Client: The site on my target, a putative pre-16S rRNA nuclease from Bacteroidota, has an aspartate in a loop just ahead of two isoleucines. How does my minibinder meet it?

The target sequence is MGCLIGIDYGEKRTGLAHTDPNKIIATGLKSILTKDLIKFLRAYFENVEVEMLIIGKPIQKDGKPSNVEEKIKGFIKKIKINFPEVKIDRYDERYTSKIAKILMNESGIKRKVRRDKGIIDKISATLILQSYLESKKNKL

The starting binder is QSAYEKKKEELIKQIKKKVKDLKKRGSDDKEEIREAQKELYDIFYGFELTKKERLELFRFVTILMILMEQ

Structure prediction before any mutation:
Amino acid sequence: MGCLIGIDYGEKRTGLAHTDPNKIIATGLKSILTKDLIKFLRAYFENVEVEMLIIGKPIQKDGKPSNVEEKIKGFIKKIKINFPEVKIDRYDERYTSKIAKILMNESGIKRKVRRDKGIIDKISATLILQSYLESKKNKL
Amino acid sequence: QSAYEKKKEELIKQIKKKVKDLKKRGSDDKEEIREAQKELYDIFYGFELTKKERLELFRFVTILMILMEQ
């Protein structure tokens, strides 16, 4: 019982998405500086029941883990210590940034809004979270 | 075809047309975009959707989210 949070973790900025409590649909939540991520989540958890974090697995085109993965492992450790009831799962995000850029181009929005990295971060996090939901709905 | 399925198809057709129009106009009218978001979420909550339907409608979720950021 509770919503899910999707996380597109980056070295400088992190994109966040969330679901409704019934886990039917993902939507963008925020783009923040990664250094502020724990503080944001602590405040968010005070007002919203969160069941699970879905954290992207940033894999390079050659299939090797991104250099940011060590920072993600550290973040996960902090979550387990500070919020032990919140579950964590990982999702392969190799294609979500590319899809986010394609959808931005198809939307017809202004060029300077398209260059706003915060919008891309939120869309990427939303794609991670929704793709995770779809993978679970097809599970028999 | 049941009344349930006919209603679902009608609502999907309506939201598809509305999102297409908002996208074409490049609308920045937040109330208009929010109304479309509510209509779209009502479909997700009100009906059992196939995987194809969910993916198609999720594309509209993303477009509306982008338009809301303008």

Consultant: The structures here are models, so every effect on binding is a prediction, not a measurement. The binder's second helix covers that loop, at target Asp20, Ile24 and Ile25. Its third helix lies along target helices bearing Leu103, Ile123 and Leu127.

Client: Each step alters the current lead, and the contacts I mention are target residues. What about Phe60Gly with Met65Gln, in the third helix? Phe60 has no steady contact, while Met65 rests on Ile123.

Consultant: The pair is predicted to be beneficial and becomes the current lead. Gln65 meets target Thr27 and hydrogen-bonds to the backbone of target Gly28. An amide plausibly suits that strand, though Gly60, still without contacts, may contribute.

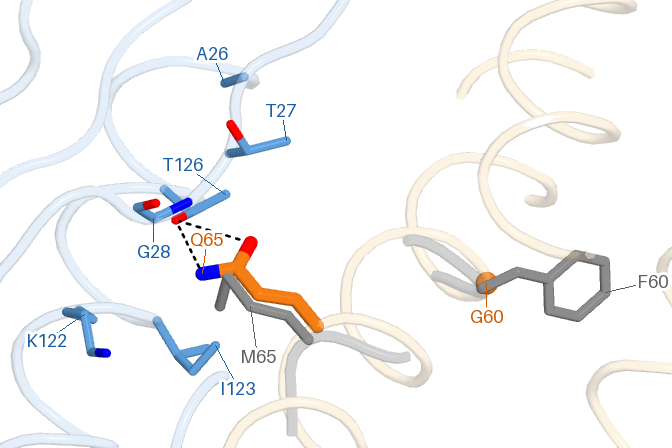
Met65Gln and Phe60Gly with target Thr27, Gly28 and Ile123; old side chains are gray, new ones orange and target residues blue. Only one of the repeated predictions is pictured each time, with dashes for its possible hydrogen bonds; some don't hold up in repeat predictions, and the text doesn't count them.

Client: And Phe44Val with Ile66Val? Phe44 covers Ile24 and Ile25, and Ile66 nestles among Leu103, Met104, Ser107, Ile109 and Ile123.

Consultant: They rank far worse, with no reliable placement of the binder. Shrinking two hydrophobic side chains probably leaves both patches underfilled.

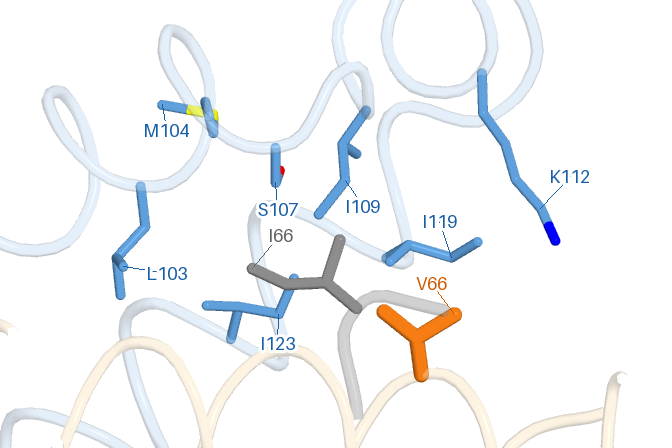
Ile66Val with target Leu103, Met104, Ile109 and Ile123.

Client: Leu40Ile, at a second-helix position without steady contacts?

Consultant: It is superior by the score and is kept. Ile40 stays off the target, but binder Tyr41, Phe58 and Thr62 gain contacts with target Thr27, Ile25 and Ile123, respectively, suggesting subtly altered helix packing.

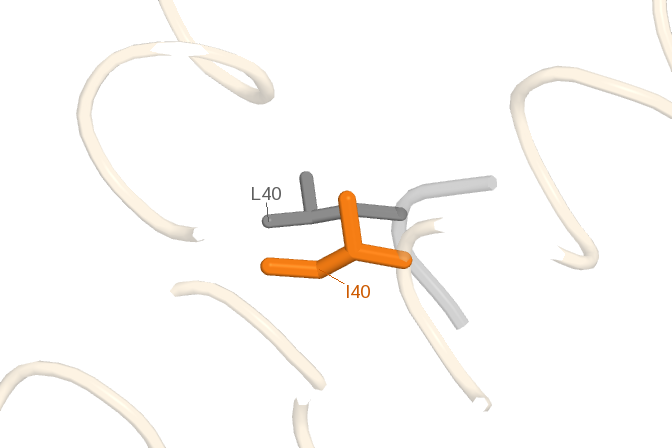
Leu40Ile, with no target residue near enough to draw.

Client: Lys18Arg, Glu35Arg and Phe44Leu? Only Phe44 contacts the target, at Ile24 and Ile25.

Consultant: This set ranks worse. The binder sits differently, with Leu44 just grazing target Leu127. Neither arginine finds a partner, and the cause of the move is unclear.

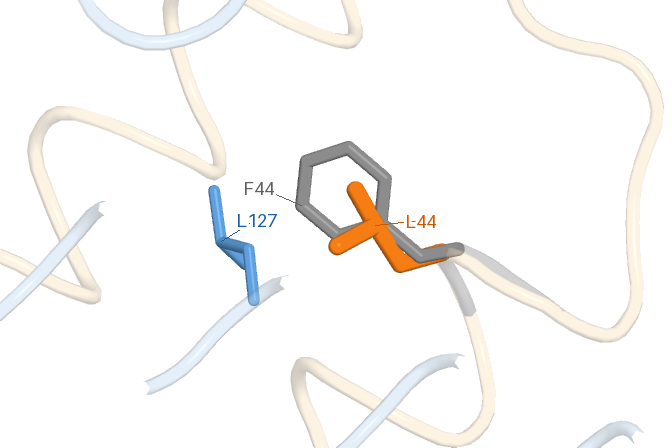
Phe44Leu with target Leu127, the old binder overlaid on the new pose.

Client: Val61Lys, Thr62Ile and Gln65Glu? Val61 grazes Ile25, Thr62 touches Leu103 and Ile123, and Gln65 bonds to Gly28 and touches Ile123.

Consultant: The combination is predicted to be neutral, so the current lead stands. Lys61 bonds to the backbone of target Ala26, Ile62 adds target Thr126, and Glu65 keeps the backbone bond. Packing lost elsewhere may offset the gains.

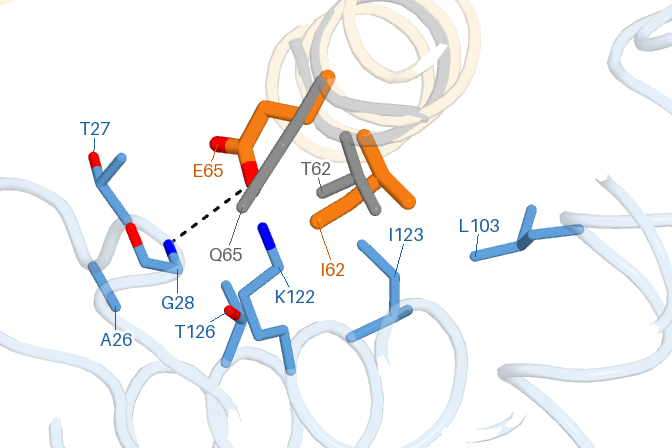
Gln65Glu and Thr62Ile with target Gly28, Leu103, Ile123 and Thr126.

Client: Lys23Arg, Leu55Phe and Gln70Arg? Lys23, in the first helix, touches Ser107, and Leu55 grazes Glu134. Terminal Gln70 meets Ile109 and the Lys110 backbone.

Consultant: These are predicted to destabilize the complex greatly. Arg23 bonds to the backbone of target Ser107 and Phe55 reaches target Ile99, but Arg70 lands near target Lys112, where repulsion is plausible. Binder Asp28 also loses its salt bridge to target Lys110.

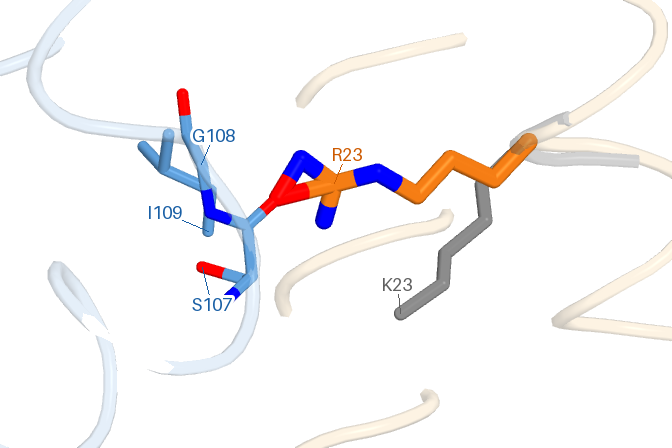
Lys23Arg with target Ser107, Gly108 and Ile109, the old binder overlaid on the new pose.

Client: What if Lys23Arg comes with Tyr41Glu? Lys23 touches Ser107, and Tyr41 lies against Ile25 and Thr27.

Consultant: That design is inferior by the score. Arg23 bonds to the backbone of target Glu106, but Glu41 holds nothing steadily. Losing the ring's packing is the likelier cost.

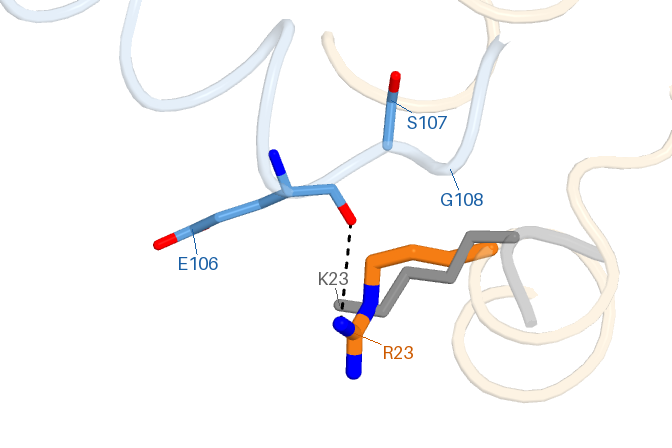
Lys23Arg with target Glu106 and Ser107.

Client: Glu10Arg, Phe44Val and Tyr45Lys? Glu10 has no partner, Phe44 covers both loop isoleucines, and Tyr45 bonds to Asp20 and touches Ile24.

Consultant: They are predicted to be strongly deleterious, leaving the binder's position uncertain. Both designs with Val44 behave this way, so it may be too short, though it is never tested alone.

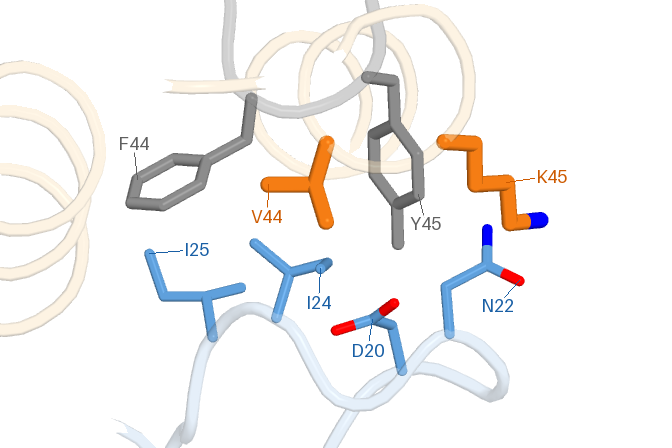
Phe44Val and Tyr45Lys with target Asp20, Ile24 and Ile25.

Client: Asp28Tyr, Tyr45Asn and Phe58Met? Asp28, in a loop, pairs with Lys110, Tyr45 bonds to Asp20, and Phe58 spans Ile25, Thr126, Leu127 and Gln130.

Consultant: This ranks far worse, again without a trustworthy pose. Removing two interface rings and a salt bridge together may be too much.

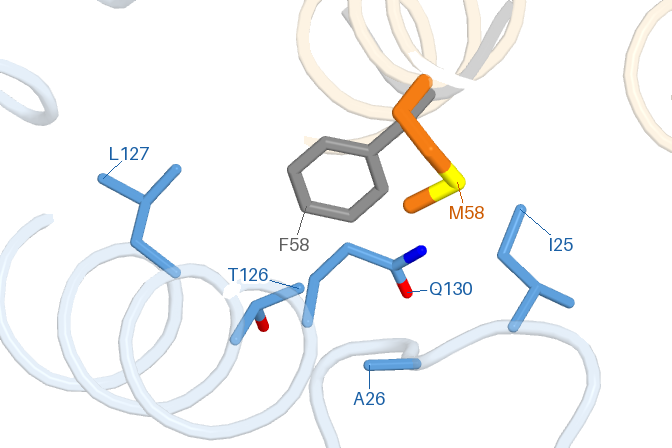
Phe58Met with target Ile25, Leu127 and Gln130, the variant overlaid on the earlier pose.

Client: Phe44Leu, Tyr45Lys and Thr62Ile together? The old residues touch Ile24 and Ile25, Asp20 and Ile24, and Leu103 and Ile123, respectively.

Consultant: They are predicted to stabilize the complex, and all carry forward. Leu44 and Lys45 lean on target Ile24, while binder Tyr41 takes over the bond to target Asp20. Ile62 meets target Leu103, Thr126 and Leu127, a largely hydrophobic patch that should suit it. Each substitution appeared earlier without a gain, so context evidently matters.

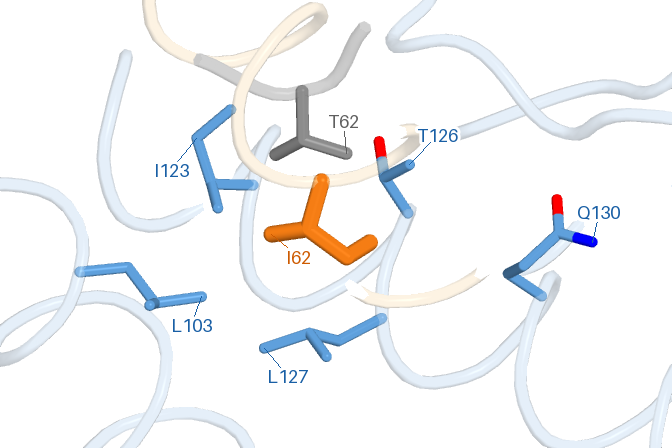
Thr62Ile with target Leu103, Thr126 and Leu127.

Client: Tyr41Glu, Leu44Tyr and Phe58Leu? Tyr41 now bonds to Asp20 and Asn22, Leu44 touches Ile24, and Phe58 meets Leu127, Gln130 and Ser131.

Consultant: The result is far inferior by the score. Tyr44 gains a bond to target Glu134, but Leu58 covers less, and Glu41 puts a negative charge beside target Asp20, probably trading hydrogen bonds for repulsion.

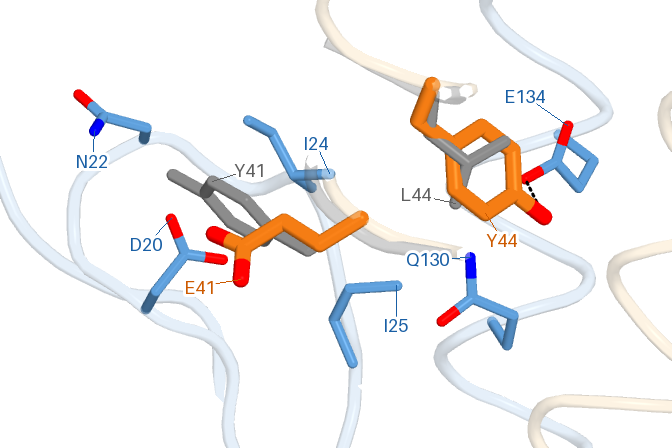
Tyr41Glu and Leu44Tyr with target Asp20, Asn22, Ile24 and Glu134.

Client: Lys23Leu, Leu49Ile and Leu67Val? Lys23 now forms a salt bridge with Glu106, Leu49 has no partner, and Leu67 grazes Ile109.

Consultant: These rank far worse. Leu23 cannot pair with the acid, and Ile49 and Val67 lack steady contacts. The binder shifts and its Tyr41 loses both hydrogen bonds, perhaps because the first helix is no longer tethered.

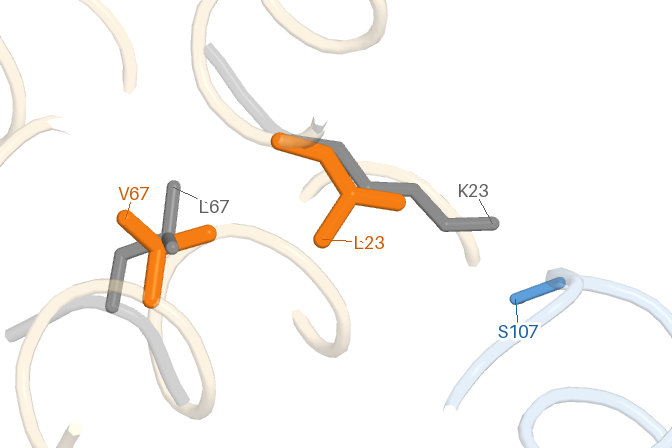
Lys23Leu and Leu67Val with target Ser107, the old binder overlaid on the new pose.

Client: Gln65Arg alone? Gln65 touches Thr27, Ile123 and Thr126 and bonds to the Gly28 backbone.

Consultant: It is predicted to be highly deleterious. Arg65 still touches target Thr27 and Ile123 but loses the backbone bond. Glutamine and glutamate both make it, so arginine is probably too long or lacks the needed acceptor oxygen.

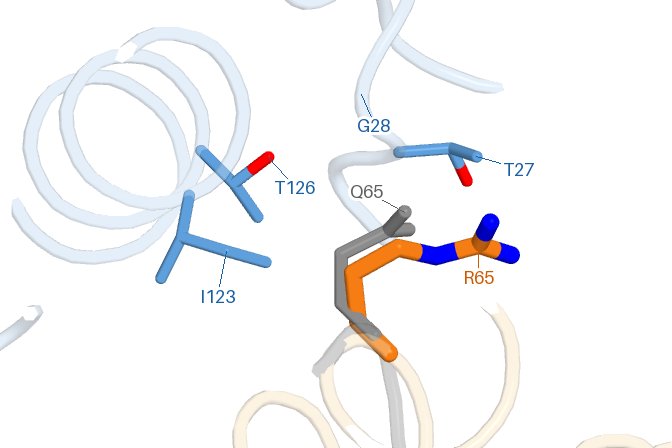
Gln65Arg with target Thr27, Gly28 and Ile123.

Client: Asp28Lys, Gly46Asn and Val61Ser? Asp28 now only grazes Lys110, Gly46 has no partner, and Val61 touches Ile25 and Gln130.

Consultant: The trio ranks better and becomes the current lead. The new residues' contacts do not explain this: Lys28 even approaches the like-charged target Lys110. The smaller Ser61 may let its neighbors settle, since binder Phe58 regains target Ile25 and Gln65 adds a backbone bond to target Ala26.

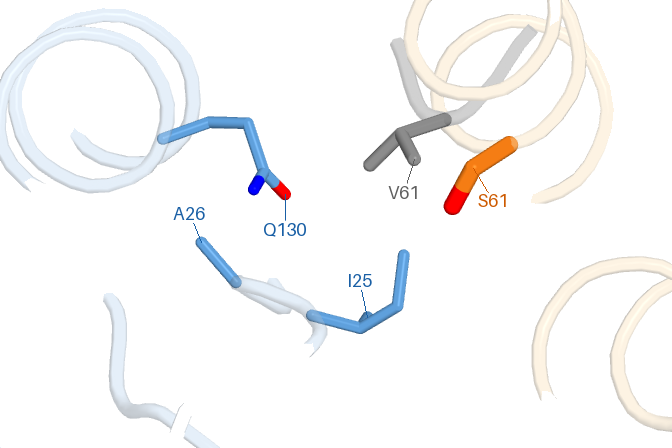
Val61Ser with target Ile25, Ala26 and Gln130.

Client: Ile66Thr with Glu69Gln? Ile66 fills the pocket around Met104 and Ile123, and Glu69 touches Ile119 and pairs with Lys122.

Consultant: The pair is predicted to destabilize the complex. Thr66 leaves the pocket for target Lys112, and Gln69 turns the salt bridge into a hydrogen bond. Either loss could be responsible.

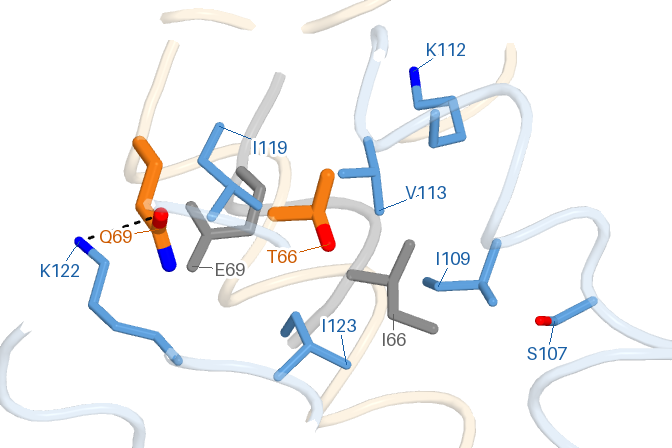
Ile66Thr and Glu69Gln with target Ile109, Lys112, Lys122 and Ile123.

Client: Gly26Pro, Tyr41Trp and Gln70Glu? Gly26 grazes Gly108, Tyr41 bonds to Asp20 and Asn22, and Gln70 touches Ile109.

Consultant: They rank worse. Pro26 has no steady contact, while Glu70 gains a salt bridge to target Lys110. Trp41 still covers the target's loop isoleucines but loses both hydrogen bonds, suggesting that the tyrosine hydroxyl matters.

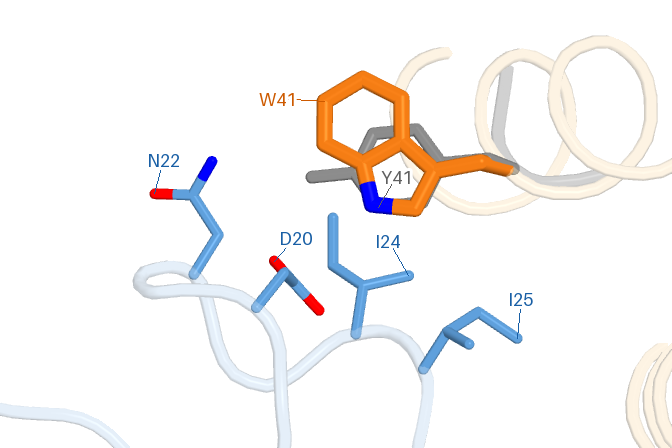
Tyr41Trp with target Asp20, Asn22, Ile24 and Ile25.

Client: Which design comes out best?

Consultant: The one completed by Asp28Lys, Gly46Asn and Val61Ser, which ranks far better than the start and has a confidently predicted interface. It also carries Leu40Ile, Phe44Leu, Tyr45Lys, Phe60Gly, Thr62Ile and Met65Gln.

Its sequence is QSAYEKKKEELIKQIKKKVKDLKKRGSKDKEEIREAQKEIYDILKNFELTKKERLELFRGSIILQILMEQ

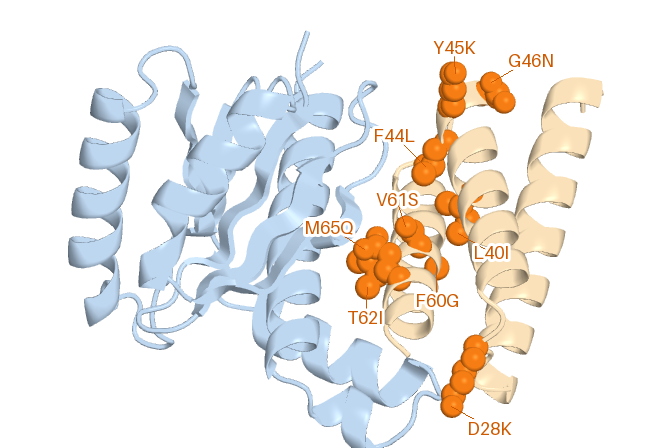
The final complex, with the target pale blue, the binder pale orange and changed side chains as orange spheres.

Client: So what does this target want?

Consultant: The predictions favor tyrosine at binder position 41, bonding to target Asp20 and Asn22, and leucine or phenylalanine at 44 over the loop isoleucines. They favor Phe58, Ile62 and Ile66 along the target's hydrophobic surface, and Gln65 against the strand's backbone. At the edges, the best designs keep binder Lys23 beside target Glu106 and pair binder Arg54, Arg59 and Glu69 with target Glu134, Glu106 and Lys122.

They disfavor arginine at 65 and, less certainly because the substitutions come in groups, an acid at 41, smaller side chains at 58 or 66, valine at 44, and leucine at 23.